# Side-chain swaps in a minibinder against a 3'-5' exonuclease-like protein

A phenylalanine on one of the target's strands meets two binder helices, in a site that combines nonpolar strand residues with an aspartate and a glutamine. The target is a 3'-5' exonuclease-like protein from Syzygium oleosum, and the binder has 82 residues. None of these binders has been made or assayed, so every structure and outcome is a prediction.

Target sequence: MSSHEISIIDHEIKEYTHNIYTVTFHDYSIQTMVTHSHSIATDWLTSCSSELRDVGSSRNSGLHIIGLDIGWFPNLHDQDNPVALLQIAVGMRCLIFLFQHELGIPQSLIDFLGNCSYVFVGVGIHDNVQKLVNHHGLNVTNVKDLHDWAEGCDRAEGPLS

Starting binder: MSGPRVTNVAAEDPDAQEALLALAVMKGMLISRLGEGPDDPEARAILEAVEEAERRFPELSPRERAEVMRELERRFAAWRRR

This is the structural model for those sequences.
């Protein structure tokens, strides 16, 4: 039990298709969907796309910034560490999609990552996209690596707080 | 029948699964903020620490994991409060 600032509420979904967690940092909560289900992921992505269209004109030049990462949960039994999940973060919502060989890749995810209105940002994202292509045949159209973004910024205020 | 869990993670340790979820969420928030905003050196530093913790997580003992998470949560909370 953390004695500090994070709490996690497992909503204990009784279906095998997904889990929903509310991860709270102080009074700031992130709704997190975890799923391997194509239909659950599709509903989440469709809802996300609709929300982005509703607020898109106010965010700038018509492109939406979306956090993207890939990862793996730790190999507690010395398994190989293939790409096991894809994480999408937008606003106060997070999707963690779990890859499963038997299920393949939902078309909604393919369409989402290929949407030219989005820019997917991440750390080492070019390497991550290469892994997505190699392991799952999954392309991401517009990417921006945070390493390149940070290196391109030469307006450091000096203080590294 | 229990619903689907993050079963690909051999989650015999609920505390480990909870920690990994918290790391993933912190990472997503930091990535999103850094992609949208002006430069934030502290957010970048926390993100690097979160990624290091994720990479080393399998080799950490339960006690080491708790210590790492406590430090990250404190740092993240301080950053979020700004």
């Amino acid at each position: 039990m953390s004695s500090h600032e994070i709490s996690i509420i497992d909503h204990e979904i009784k279906e095998y298709t997904h889990n929903i967690y509310t991860v709270t940092f102080h009074d700031y909560s992130i709704q997190t969907m975890v799923t391997h289900s194509h239909s659950i992921a599709t509903d989440w992505l469709t809802s996300c796309s609709s929300e982005l269209r509703d607020v898109g004109s106010s965010r700038n030049s018509g492109l939406h910034i979306i956090g993207l990462d890939i990862g793996w949960f730790p190999n507690l039994h010395d398994q190989d560490n293939p790409v096991a999940l894809l994480q999408i973060a937008v606003g106060m919502r997070c999707l963690i999609f779990l890859f499963q060989h038997e299920l393949g890749i939902p078309q909604s995810l393919i369409d989402f990552l290929g949407n030219c209105s989005y820019v997917f940002v991440g750390v080492g994202i070019h390497d991550n996209v290469q892994k997505l292509v190699n392991h799952h045949g999954l392309n991401v159209t517009n990417v921006k690596d945070l390493h390149d973004w940070a290196e391109g910024c030469d307006r450091a205020e000096g203080p590294l707080s | 029948m229990s619903g689907p869990r993050v079963t690909n993670v051999a989650a015999e340790d609920p505390d480990a699964q909870e920690a990994l979820l918290a790391l993933a969420v912190m990472k997503g928030m930091l990535i999103s903020r850094l992609g949208e905003g002006p430069d934030d050196p502290e957010a970048r530093a926390i993100l690097e620490a979160v990624e290091e913790a994720e990479r080393r997580f399998p080799e950490l003992s339960p006690r080491e994991r708790a210590e790492v998470m406590r430090e990250l949560e404190r740092r993240f909370a301080a950053w979020r409060r700004r």

Every swap is in the binder. Each variant is built on and compared with the baseline, the best design so far.

## R5M/V25L

Problem: Loop residue R5 grazes target D10, N19 and L98, while V25 in helix 2 rests against target V23, F25 and I30. What does R5M/V25L do?

Solution: The variant is predicted to bind far worse and is dropped. It has no reliable placement on the target. Leucine may be too large for the valine's space, though R5M could also contribute.

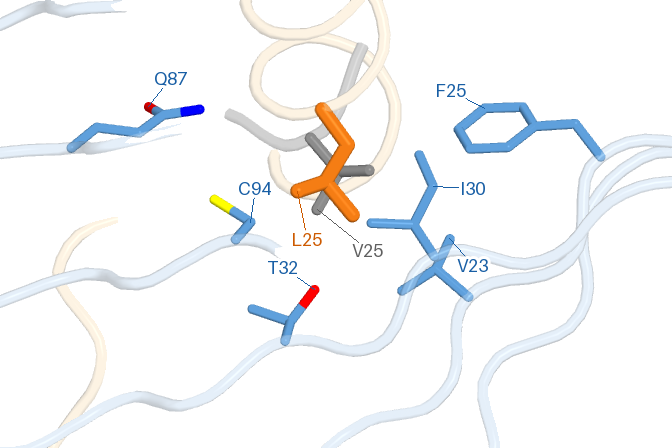
V25L near target V23, F25 and I30, with the old side chain gray, the new one orange and target residues blue. Dashes in these pictures mark polar contacts in a single prediction; the text follows the consensus of the predictions, so the two can differ.

## Q17V/V25I

Problem: Q17 in helix 2 brushes target Y21, and V25 meets target V23, F25 and I30. How does Q17V/V25I fare?

Solution: It is far inferior by the score, so the baseline stays. Again the binding position is uncertain. Isoleucine keeps valine's branching, but its extra carbon may crowd the site; Q17V's share is unknown.

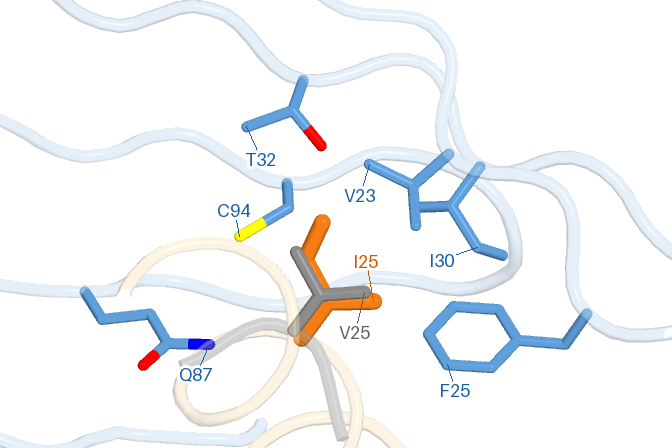
V25I near target V23, F25 and I30.

## R5I/E51R

Problem: R5 skims target D10, N19 and L98, and E51 in helix 3 leans on target V123. What follows from R5I/E51R?

Solution: The pair is computed to be favorable and becomes the baseline. The binder shifts, I5 lightly touches target F73 and L98, and R51 keeps the V123 contact. These contacts explain little, and neither swap can be credited alone.

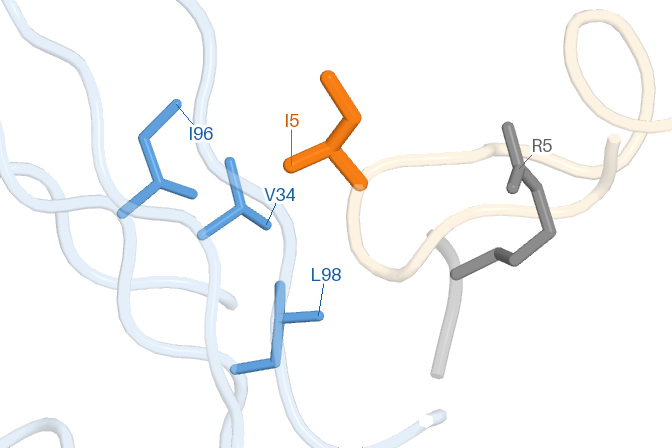
R5I near target V34, I96 and L98, with the old binder laid onto the new pose.

## V25I/E73I

Problem: V25 now contacts target V23, F25, I30 and T32, while E73 in helix 4 lies against target E5 and I6. What about V25I/E73I?

Solution: Predicted binding is far worse, and neither swap is kept. No dependable pose emerges. Every variant enlarging V25 shares this result, suggesting a tight fit, although each carries a second swap.

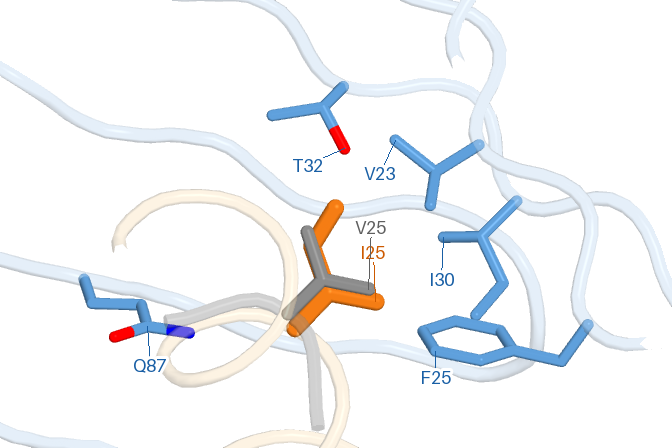
V25I near target V23, F25, I30 and T32.

## L34T

Problem: L34 in helix 2 sits against target L146. How does threonine compare?

Solution: L34T is computed to be strongly unfavorable, so leucine stays. The binder shifts, and T34 only grazes target L146 and W149. A shorter, polar side chain probably covers this nonpolar patch poorly.

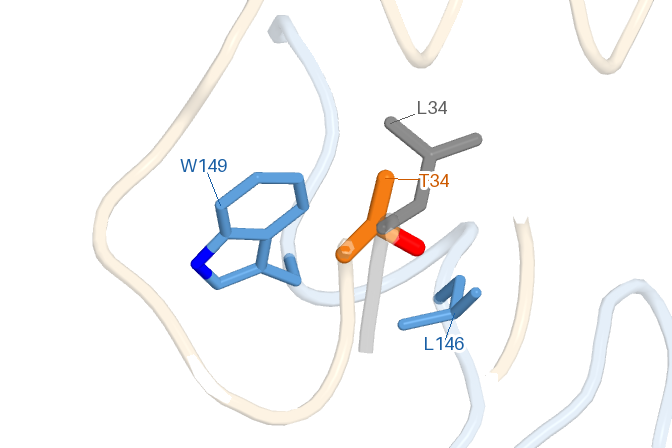
L34T beside target L146 and W149.

## E73A

Problem: E73 contacts target E5 and I6. What happens with alanine here?

Solution: E73A is predicted to bind better and is carried forward. A73 holds the I6 contact in a shifted pose. The swap may relieve repulsion from target E5, and a small, helix-favoring residue may fit more easily.

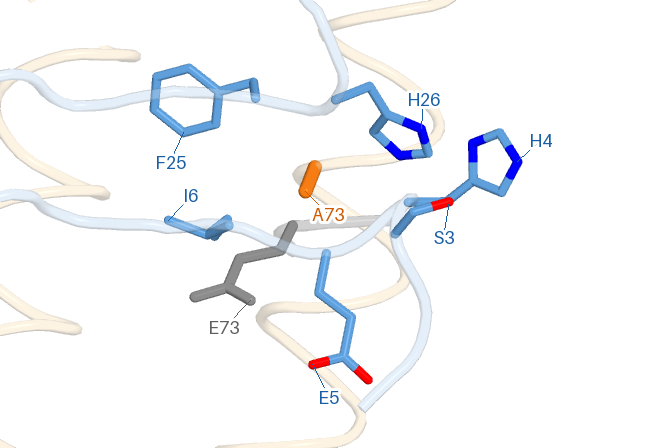
E73A beside target E5, I6, F25 and H26.

## R70H

Problem: R70 in helix 4 rests on target E5. What does histidine change?

Solution: The variant is about level by the score, and the baseline stands. H70 makes no lasting target contact, suggesting that the arginine's contact contributes little.

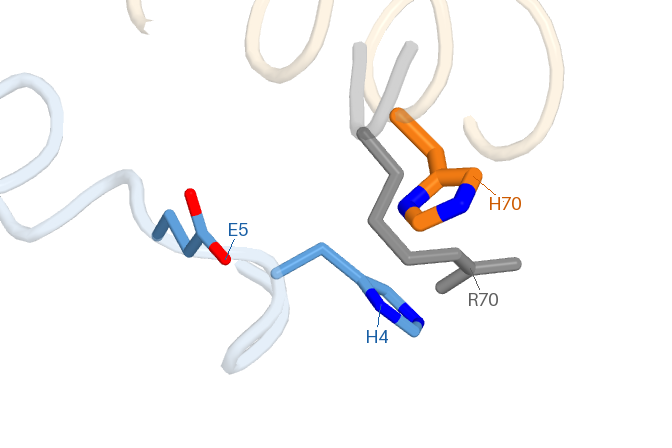
R70H near target H4 and E5.

## E18I/R51L

Problem: E18 in helix 2 lies against target I8, and R51 against target V123. How does E18I/R51L fare?

Solution: The pair is far inferior by the score and is set aside. I18 touches target M1 and I8, and L51 still meets V123. Binder I31 gains contact with target G122, while binder G35 loses a backbone hydrogen bond to target K144. These changes do not clearly explain so large a drop.

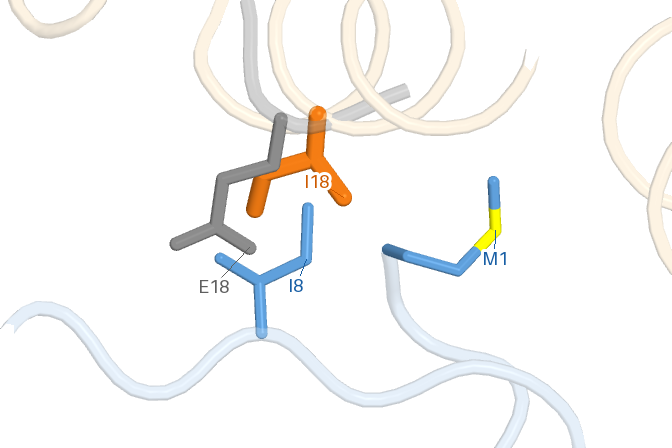
E18I beside target M1 and I8.

## L21Q/F76T

Problem: L21 in helix 2 nestles among target I8, Y21 and V23, and F76 in helix 4 meets target F25 and Y28. What does L21Q/F76T do?

Solution: It is computed to be unfavorable and is not kept. The binder adopts a different pose, with Q21 against target I65 and T76 against target V123. Replacing both nonpolar side chains with polar ones probably weakens the original arrangement.

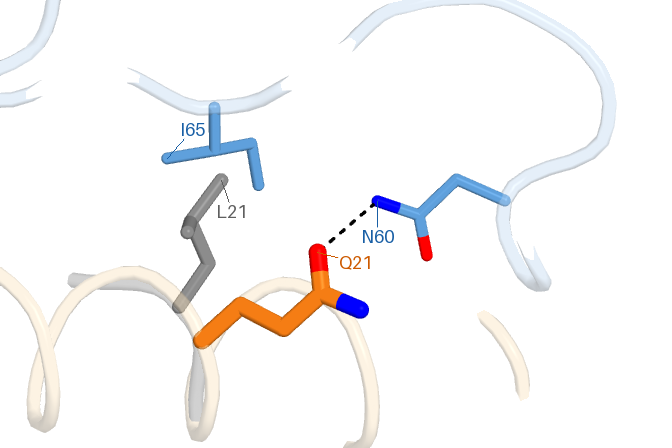
L21Q near target N60 and I65, with the old binder laid onto the new pose.

## A24F/G28S

Problem: In helix 2, A24 makes a backbone hydrogen bond to target Q87, and G28 brushes target Q87 and A89. What follows from A24F/G28S?

Solution: The variant is predicted to bind worse, leaving the baseline unchanged. F24 presses against target Q87 and I96, while S28 skims Q87, A89 and C94. The pose shifts: binder M29 loses target A89, and binder F76 and R80 lose their contact and hydrogen bond, respectively, with target Y28. Added bulk may displace the helix.

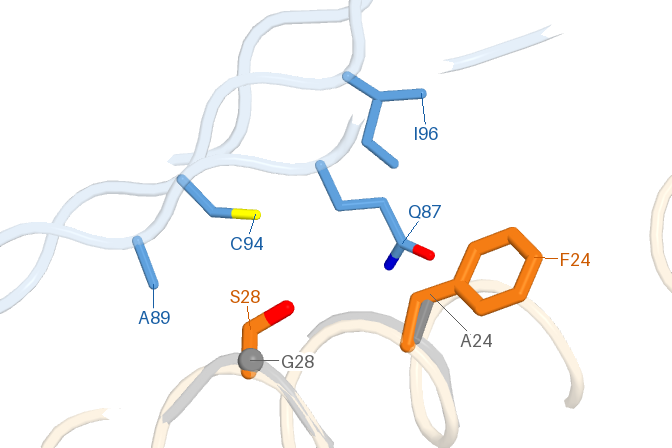
A24F and G28S near target Q87, A89, C94 and I96.

## T7L/A10F

Problem: In helix 1, T7 grazes target G71, W72 and L85, and A10 has no persistent target contact. What about T7L/A10F?

Solution: The pair is computed to be roughly neutral and is not adopted. Neither new residue steadily touches the target, so the extra nonpolar surface apparently goes unused.

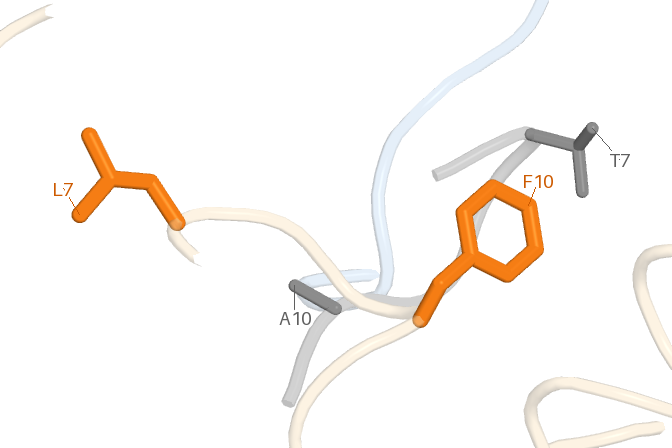
T7L and A10F, with the old binder laid onto the new pose and no target residue close enough to draw.

## E18M

Problem: E18 leans on target I8. How does methionine compare?

Solution: Predicted binding is about the same, so glutamate stays. M18 reaches target I8 and Y21, the pose shifts, and binder G35 loses its backbone hydrogen bond to target K144. Gain and loss may cancel. That bond's loss alone therefore seems unlikely to explain the E18I/R51L result.

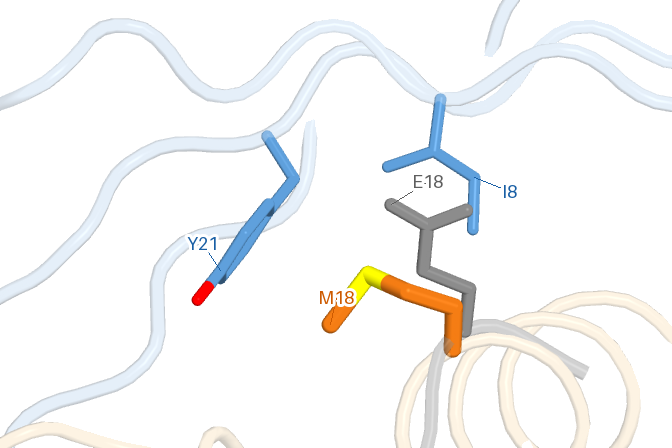
E18M beside target I8 and Y21.

## L47D

Problem: L47 in helix 3 lightly touches target V123 and L146. What does aspartate do here?

Solution: L47D is computed to be strongly unfavorable and is discarded. The binder has no trustworthy placement. A charge beside these nonpolar residues may be costly, or leucine may help hold the binder's helices together.

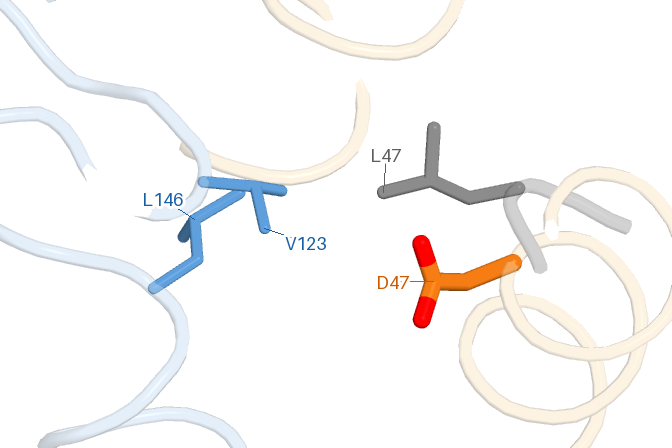
L47D near target V123 and L146, with the variant laid onto the earlier design's pose.

## G28T/I31Q

Problem: In helix 2, G28 skims target Q87 and A89, and I31 rests against target V121 and L146. How does G28T/I31Q fare?

Solution: It is inferior by the score, and the baseline holds. T28 meets target Q87, while Q31 touches target G122 and L146 and hydrogen-bonds to the backbone of target L68. The pose shifts, separating binder V25 from target T32 and binder M29 from target A89, and breaking the G35 bond to target K144. Crowding at 28 or polarity at 31 may outweigh the new bond.

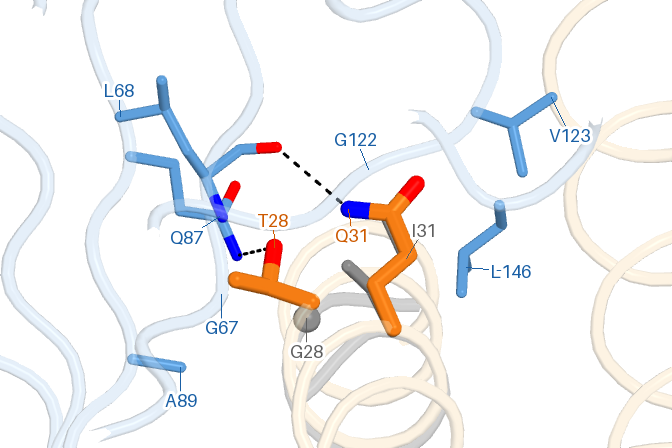
G28T and I31Q near target L68, Q87, G122 and L146.

## M29Q/S32I

Problem: In helix 2, M29 contacts target I30 and A89, while S32 grazes target I65, G67, A89, V90 and V121. What does M29Q/S32I do?

Solution: The pair is superior by the score and becomes the baseline. Q29 keeps I30 and hydrogen-bonds to the backbone of target G91, while I32 settles against A89 and V90. Binder I31 gains target G122, V25 loses target T32, and F76 loses target Y28; binder R80 now bonds to Y28 through backbone. Fuller packing and the G91 bond may both help, but their effects are not separated.

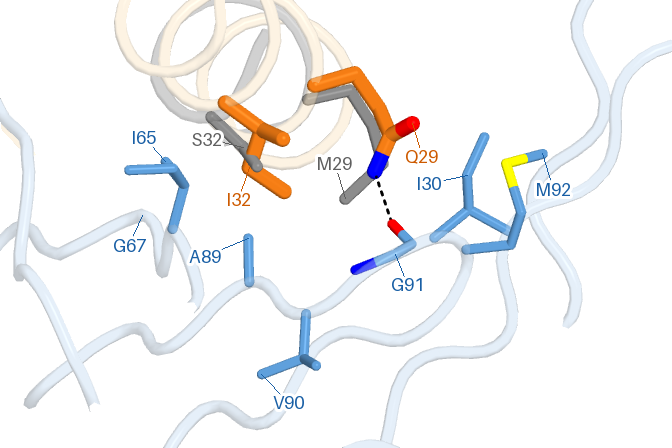
M29Q and S32I near target I30, A89, V90 and G91.

## R70K

Problem: R70 lies against target E5. How does lysine compare?

Solution: R70K is predicted to bind about equally, and arginine remains. K70 preserves both the charge and the E5 contact, consistent with a tolerant position.

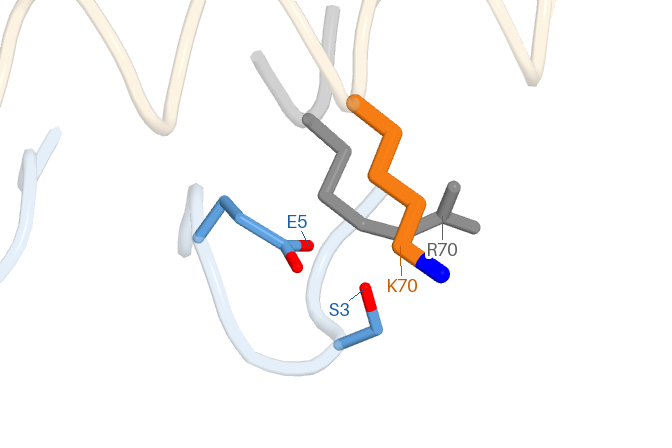
R70K near target S3 and E5.

## R5I/M29Q/S32I/E51R/E73A

The best design combines these swaps. It is predicted to bind far better than the start, and its interface is modelled with confidence.

Final binder: MSGPIVTNVAAEDPDAQEALLALAVMKGQLIIRLGEGPDDPEARAILEAVREAERRFPELSPRERAEVMRELARRFAAWRRR

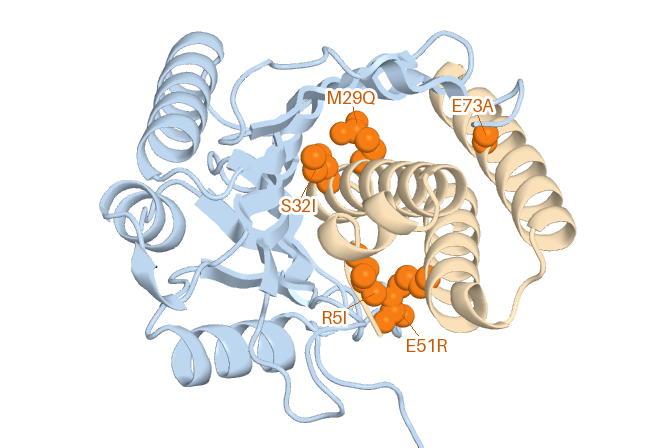
The final complex, with the target pale blue, the binder pale orange and side chains differing from the start as orange spheres.

## What the predictions favor for this target

The predictions favor nonpolar side chains of fitting size across the target's strands. Binder L21, V25, M26 and F76 cover the patch formed by target I8, Y21, V23, F25 and I30. Binder I31, L34 and L47 cover target V121, V123 and L146.

Polar contacts accompany this core. Binder K27 and E36 form salt bridges with target D69 and R59, though neither is varied here. Glutamine at 29 with isoleucine at 32 suits the region around target A89 to G91, and alanine at 73 is preferred to glutamate beside target E5 and I6. Isoleucine at 5 and arginine at 51 are supported only as a pair, while binder positions 7, 10 and 70 appear tolerant.

The clearest swaps to avoid are threonine at 34 and aspartate at 47. Paired swaps also caution against enlarging binder A24, V25 or G28, making L21, I31 or F76 polar, and combining E18I with R51L.